The target is a bacterial CBS domain-containing protein.

Target sequence: MELKEIMKSPVITVNKDATIKECGDILEKHVINGAPVVDDDRVVGVITRADIFKSILPRYPEIFKDERSLSNLEYIKERISKVTRLKVTEVMGSPAMTLDQDTPVCKAGSILILRKIKQMPIMKDDQLVGIVTLTDIFRFVMKTAGQN

Starting minibinder sequence: SKEERLAALEKQFNELAAEMLSIHREAKKALKENAGKSPEVLARINAAFRSLYDDASEKLVDILELIVDVEAEEQ

The predicted pose of the binder on its target:
Amino acid sequence: MELKEIMKSPVITVNKDATIKECGDILEKHVINGAPVVDDDRVVGVITRADIFKSILPRYPEIFKDERSLSNLEYIKERISKVTRLKVTEVMGSPAMTLDQDTPVCKAGSILILRKIKQMPIMKDDQLVGIVTLTDIFRFVMKTAGQN
Amino acid sequence: SKEERLAALEKQFNELAAEMLSIHREAKKALKENAGKSPEVLARINAAFRSLYDDASEKLVDILELIVDVEAEEQ
Repeated sequence: MELKEIMKSPVITVNKDATIKECGDILEKHVINGAPVVDDDRVVGVITRADIFKSILPRYPEIFKDERSLSNLEYIKERISKVTRLKVTEVMGSPAMTLDQDTPVCKAGSILILRKIKQMPIMKDDQLVGIVTLTDIFRFVMKTAGQN
Repeated sequence: SKEERLAALEKQFNELAAEMLSIHREAKKALKENAGKSPEVLARINAAFRSLYDDASEKLVDILELIVDVEAEEQ
């Protein structure tokens, strides 16, 4: 069983020049948790809702400068406003890790778990042809294991 | 109810946020107590606390995602 048999296609993408606000609107509109970020037709990264939320929280060095950043939800709301104006390239996971569509599903699952990747763009040669999530792989694995 | 679920998630958010602040306070204390040590030792101490902080932050992100999902639900 290979990724091309379980991947989602066609894939919704986000342009590298999009803002986080625009990205969030795309994710919400299509009811998806993440998308490949593209420069023309080249995948340059992956952006997820988790990446966006992670960028709103103060990073470890920032907390040393201002403990208020975690003190209440009002401060989080303030950070949301600032983050939504950033470009997706400032928040996304990069460089983009991709897998070929002929990759075995179990191998892909191991890679995603080991690398802590939730979403993976799927390529045929240099062309983006799909996307797979760790949830998609897990669902497939559990379905086939339960049939035994 | 939706309100009860949101209240529970907000409680978990506050608990994780407090944990992250505690990790930060412990990092400051450890770096101060070891201020006379080599830069290599200090870097290792800081990296360990950063790892703990980042792990807690990942859990907090999961809670925020759940809060947004529950707020967006039908009912």

All structures and outcomes described here are computed predictions, assessed at the binding interface, rather than measurements.

The first round mutates binder Arg50 to Glu, and predicted binding improves. Both side chains rest against target Tyr60, so the local contacts do not explain the gain, although binder Glu10 and Phe13 newly reach target Leu73 and Asn72, respectively. This variant becomes the template, the best design so far, on which further mutations are made.

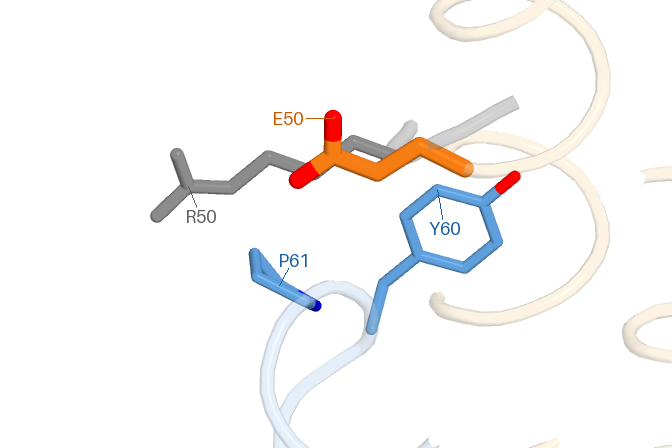
Binder Arg50 to Glu beside target Tyr60 and Pro61, with the old side chain gray, the new one orange and target residues blue. In every panel, a dashed line is a polar contact in that particular model; only those that persist from model to model count as bonds in the text.

With binder Phe13 to Tyr, Glu50 to Leu and Leu64 to Phe, predicted affinity is far lower than the template's. Binder Phe13 had touched target Asn72, Leu73 and Ile76, and binder Leu64 had met target Phe53 and Leu57. The variant cannot be placed reliably, so no contacts identify the culprit, and it is discarded.

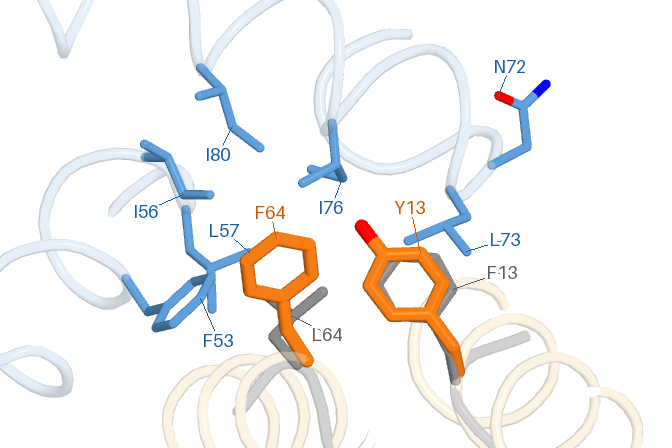
Binder Leu64 to Phe and Phe13 to Tyr, overlaid on the template's pose, near target Phe53, Leu57 and Leu73.

The next round examines binder Leu21 to Val, Glu65 to Gln and Glu71 to Val, and the prediction is reduced binding. The shorter Val21 only grazes the target where leucine lay against target Ile63 and Leu70. Binder Gln65 lacks glutamate's hydrogen bonds to target Arg49 and Ala50, while position 71 makes no lasting contact. Either loss could matter, and the template stands.

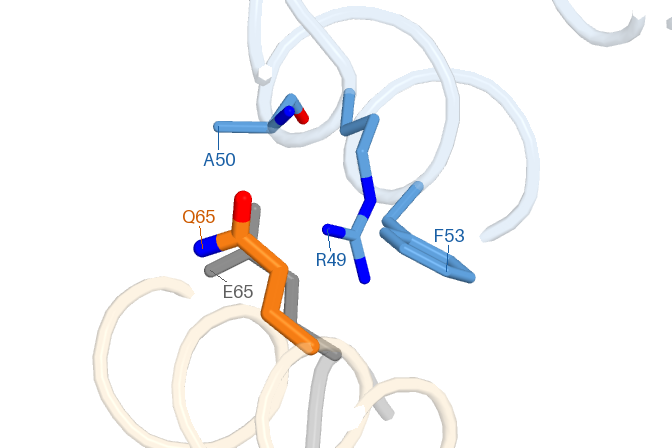
Binder Glu65 to Gln beside target Arg49, Ala50 and Phe53.

The net result of binder Phe13 to Trp, His24 to Tyr, Glu50 to Phe and Val61 to Ile is poorer predicted binding. Tyr24 adds hydrogen bonds to the backbone of target Ile63 and Phe64, but binder Asn46 leaves target Tyr60, and binder Ile61 trades target Ala50 for Leu57. The larger side chains may disturb the fit, and none is kept.

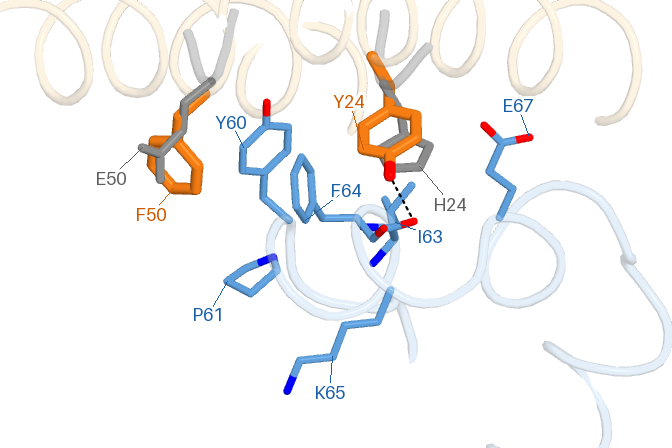
Binder His24 to Tyr and Glu50 to Phe among target Tyr60, Ile63, Phe64 and Glu67.

As for binder Ala72 to Trp, predicted binding suffers. The indole reaches target Glu28, where alanine had no stable partner, while binder Phe13 loses target Asn72. Glutamate alone may offer too little nonpolar surface for so large a ring. The template is unchanged.

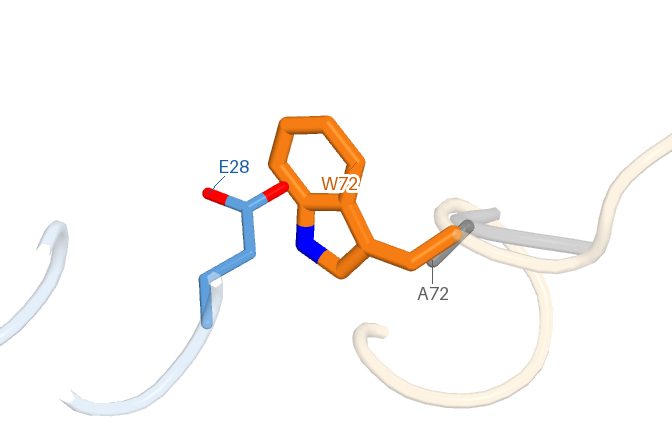
Binder Ala72 to Trp next to target Glu28.

The binder Asn46 to Tyr variant has a lower computed affinity than the template. Tyrosine touches target Tyr60 and Phe64 but gives up asparagine's hydrogen bond to the former, which also loses contact with binder Phe49. These losses plausibly outweigh the added aromatic contact, and asparagine stays.

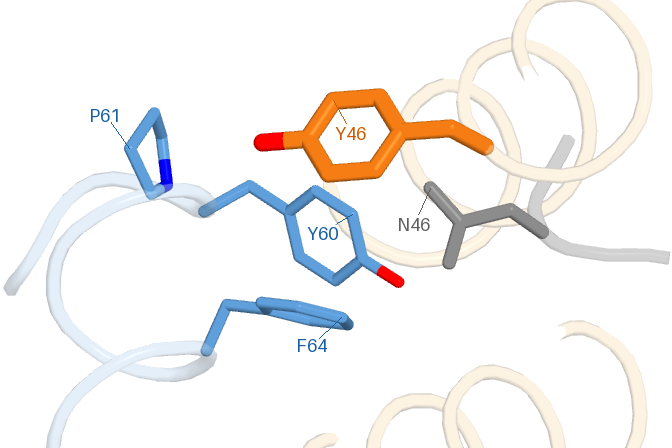
Binder Asn46 to Tyr with target Tyr60, Pro61 and Phe64.

For binder His24 to Pro and Ser57 to Phe, the prediction is enhanced binding. Pro24 keeps histidine's contacts with target Ile63 and Phe64, although proline usually strains a helix. Where serine only brushed target Leu57, the phenyl ring lies against target Lys54, Leu57 and Arg59, whose aliphatic portions suit it. Binder Ala27 and Lys28 also gain contacts with target Phe64. The mutations cannot be credited separately, and both enter the template.

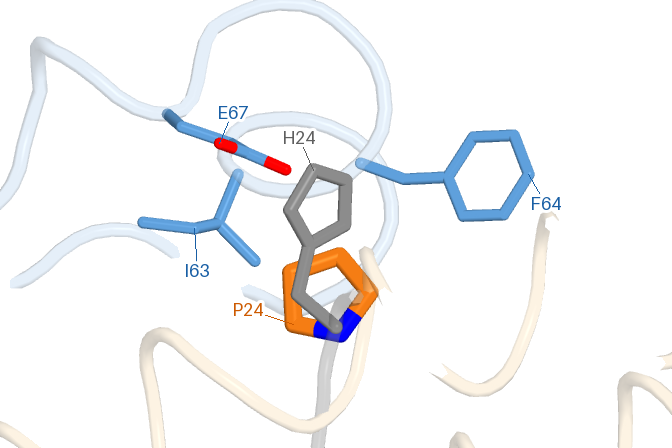
Binder His24 to Pro near target Ile63, Phe64 and Glu67.

The verdict on binder Phe57 to Tyr is poorer predicted binding. The ring keeps its neighbours and adds hydrogen bonds to the backbone of target Lys54 and Leu57, so the contacts alone do not explain the decline. Stripping water from the hydroxyl may cost more than those bonds return. Phenylalanine is retained.

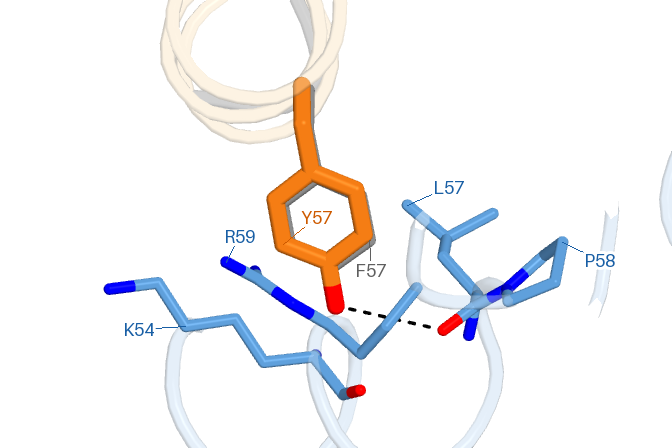
Binder Phe57 to Tyr against target Lys54, Leu57, Pro58 and Arg59.

In the case of binder Lys28 to Tyr, Glu58 to Met and Val61 to Thr, predicted binding suffers greatly. The first two mutations remove salt bridges to target Glu67 and Lys54, respectively, and the third brings a hydroxyl to the nonpolar target residues Ala50 and Phe53. The binder also shifts on the target, further obscuring individual effects. The set is rejected.

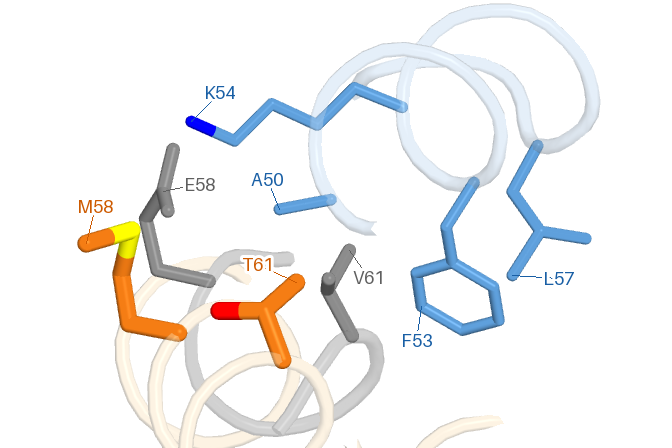
Binder Val61 to Thr and Glu58 to Met near target Ala50, Phe53 and Lys54.

A variant combining binder Ala17 to Met, Arg25 to His, Lys28 to Ile and Tyr53 to Trp has lower modelled affinity than the template. Trp53 preserves the hydrogen bond to the backbone of target Pro58, and binder Met17 reaches target Phe53 in an altered pose. However, the salt bridges from binder positions 25 and 28 to target Glu67 disappear, a likely cost. The template remains.

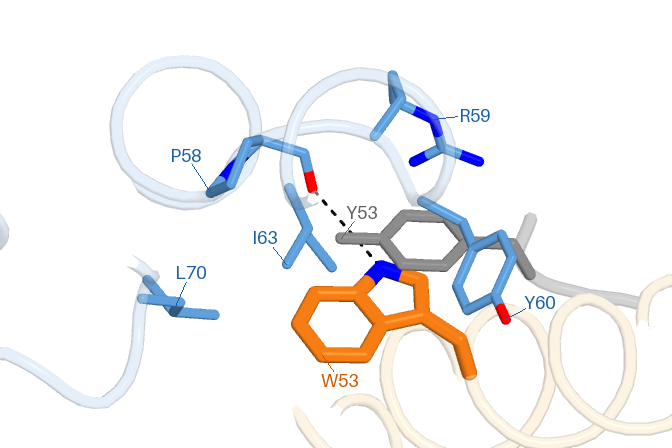
Binder Tyr53 to Trp beside target Pro58, Arg59, Tyr60 and Ile63.

The following round examines binder Asn46 to Tyr, Phe49 to Tyr and Glu50 to Gln, with essentially no predicted effect on binding. All three positions still touch target Tyr60, and Tyr46 again exchanges a hydrogen bond for contact with target Phe64. These mutations are not carried forward.

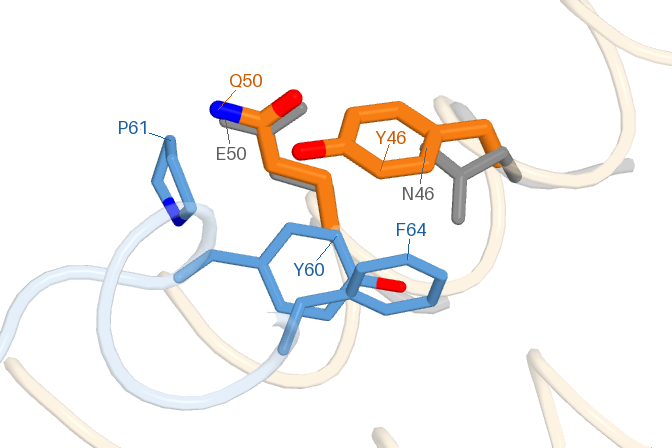
Binder Asn46 to Tyr and Glu50 to Gln around target Tyr60, Pro61 and Phe64.

The result of binder Ala17 to Asn and Ala27 to Gln is much poorer predicted binding. The alanines had lain near target Leu70 and against target Phe64, respectively. Larger polar groups may suit these hydrophobic neighbours badly, but no dependable bound arrangement emerges to show this. Both alanines stay.

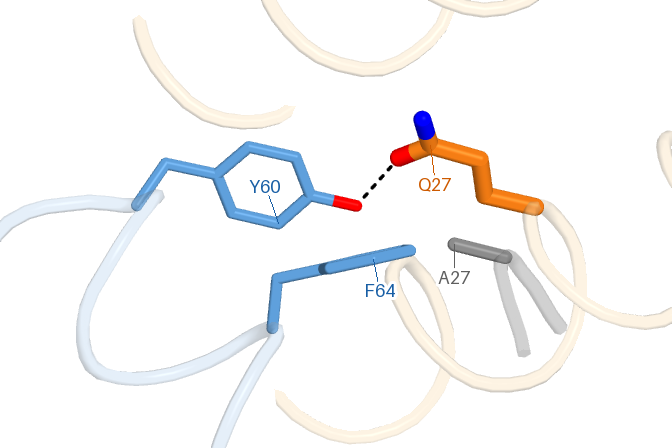
Binder Ala27 to Gln with target Tyr60 and Phe64.

With binder Ala17 to Val, Leu21 to Lys and Val68 to Glu, predicted binding improves. Val17 settles against target Leu70, which alanine scarcely reached, and binder Lys21 replaces leucine's packing with a hydrogen bond to that residue's backbone. Binder Glu68 forms a salt bridge with target Arg49. All three join the template, with their separate contributions unresolved.

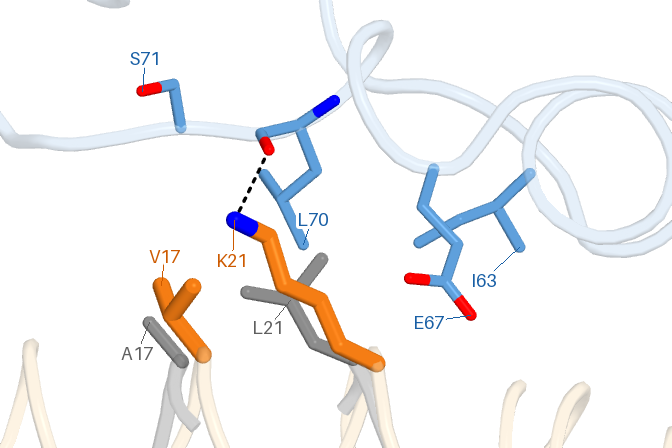
Binder Leu21 to Lys and Ala17 to Val near target Leu70 and Ser71.

The variant carrying binder Asn46 to Tyr, Glu65 to Asp, Glu68 to Val and Ala72 to Trp has higher predicted affinity than the template, and replaces it. Asp65 leaves target Ala50, Phe53 and Lys118 and takes over from binder position 68 in pairing with target Arg49. Binder Tyr46 spans target Tyr60 and Phe64, while binder Trp72 now lies against target Leu27, Glu28, Val31 and Arg49, a more fitting surface for an indole. Tyr46 and Trp72 were each unfavourable alone in an earlier template, so either their value depends on context or the accompanying mutations outweigh them.

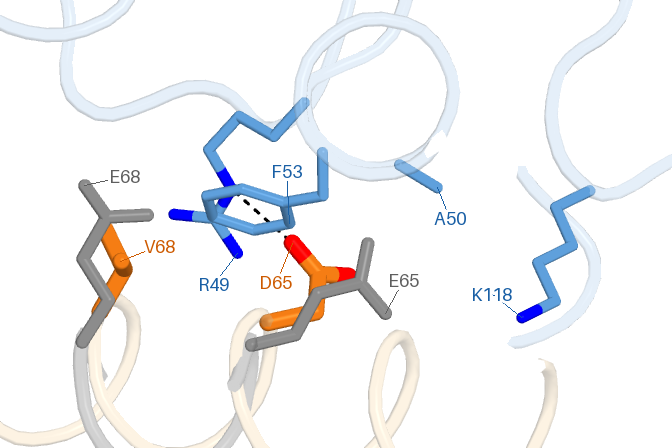
Binder Glu65 to Asp and Glu68 to Val among target Arg49, Ala50, Phe53 and Lys118.

For binder Tyr53 to Leu and Asp62 to Arg, the prediction is sharply reduced binding, with no reliable placement on the target. Leucine cannot supply tyrosine's side-chain hydrogen bond to the backbone of target Pro58, and arginine reverses a charge that paired with target Lys118. Either could be responsible, and neither is adopted.

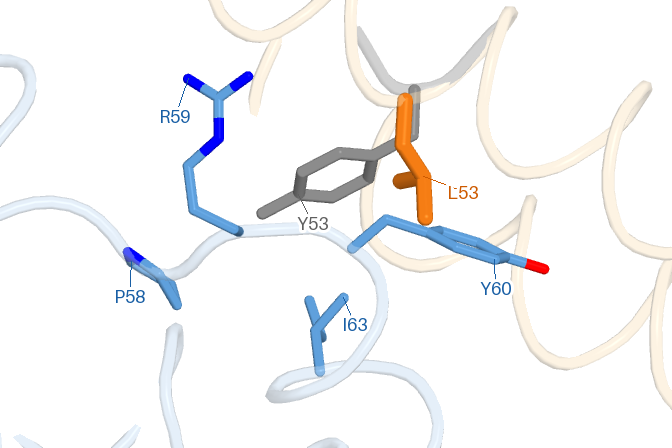
Binder Tyr53 to Leu, overlaid on the template's pose, beside target Pro58, Arg59, Tyr60 and Ile63.

The verdict on binder Lys21 to Leu is improved predicted binding. In this template lysine simply rests on target Leu70 and Ser71, as leucine does, and a nonpolar side chain probably fills that role better. The reversion is kept, and it suggests that the earlier gain involving Lys21 came from its companions.

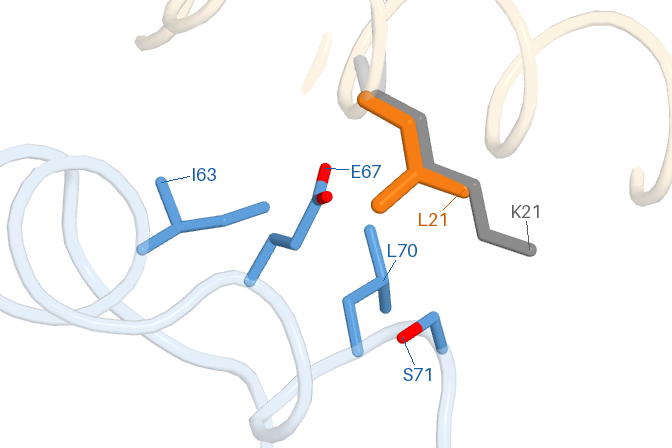
Binder Lys21 to Leu near target Ile63, Glu67, Leu70 and Ser71.

As for binder Val61 to Asp, predicted binding suffers severely. Aspartate gains a salt bridge with target Lys54 but loses target Ala50, while binder Glu58 loses its own bridge to that lysine. The position seems to need nonpolar packing more than another charge, and valine stays.

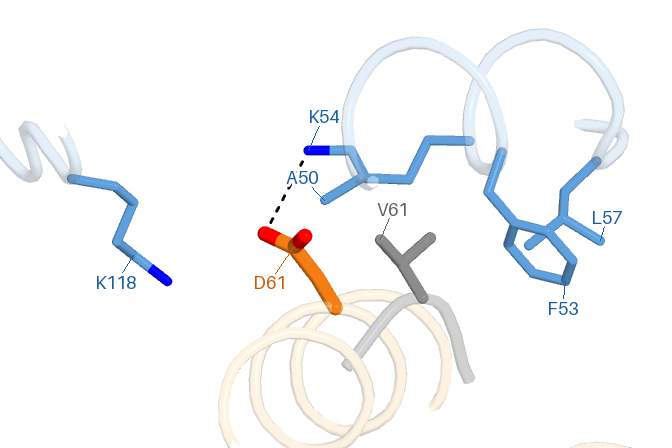
Binder Val61 to Asp among target Ala50, Phe53, Lys54 and Lys118.

With binder Phe57 to Ile, Asp65 to Trp and Trp72 to Met, computed affinity is far below the template's. Ile57 loses target Lys54, Pro58 and Arg59. Binder positions 65 and 72 both abandon target Arg49 for the region around target Lys21, suggesting that the helix has lost its anchorage. The variant is discarded.

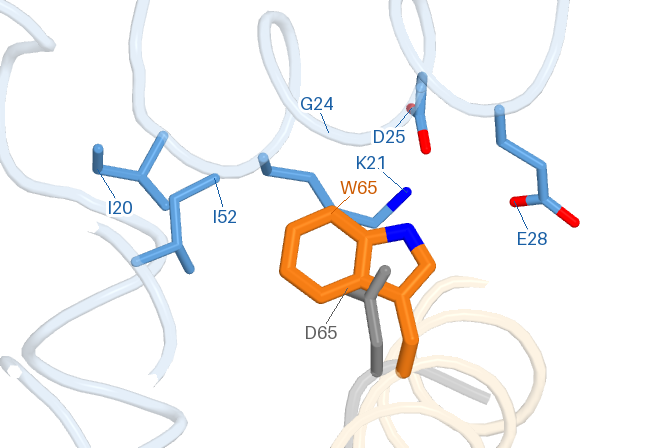
Binder Asp65 to Trp, with the old binder overlaid on the new pose, near target Ile20, Lys21 and Gly24.

The best design overall is the template produced by binder Lys21 to Leu, and it is predicted to bind far better than the starting sequence. Its net mutations are Ala17 to Val, His24 to Pro, Asn46 to Tyr, Arg50 to Glu, Ser57 to Phe, Glu65 to Asp and Ala72 to Trp.

Final sequence: SKEERLAALEKQFNELVAEMLSIPREAKKALKENAGKSPEVLARIYAAFESLYDDAFEKLVDILDLIVDVEWEEQ

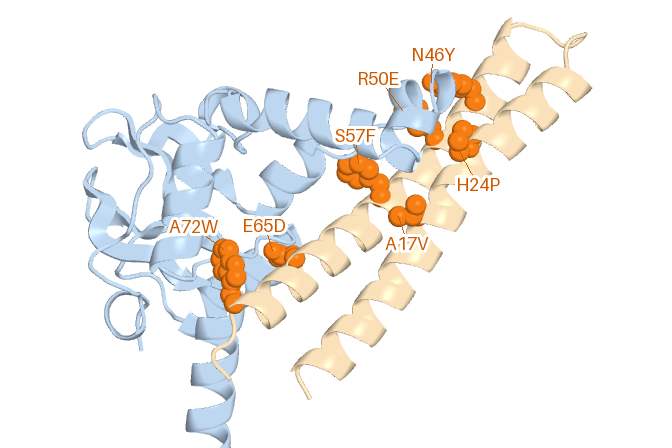
The final complex, with the target pale blue, the binder pale orange and side chains that differ from the start as orange spheres.

Against this target, the predictions favour a hydrophobic binding face supported by complementary charges. On the binder's first helix, Val17, Met20 and Leu21 cover target Leu70, while the compact Pro24 and Ala27, with Leu31, meet target Phe64. Basic residues at binder positions 25 and 28 suit the neighbourhood of target Glu67.

On the second helix, the predictions favour aromatic residues along target Leu57 to Tyr60, notably binder Phe49, Tyr53 with its hydrogen bond, and Phe57 without a hydroxyl. Aliphatic residues at binder positions 60, 61 and 64 cover target Ala50, Phe53 and Leu57. Acidic residues match the target's positive charges: binder Glu58 with target Lys54, binder Asp62 with target Lys118, and binder Asp65 and Asp69 with target Arg49. Glutamate is also preferred to arginine at binder position 50, whereas Tyr46 and Trp72 are supported only in combination with other mutations.

Single mutations argue most clearly against aspartate at binder position 61, tyrosine at 57 and lysine at 21. Combined mutations caution, less specifically, against polar amides at binder positions 17 and 27, removing the ring at 53, and stripping or reversing the acidic charges at 58, 62 and 65. An added hydrogen bond or salt bridge does not by itself ensure stronger predicted binding.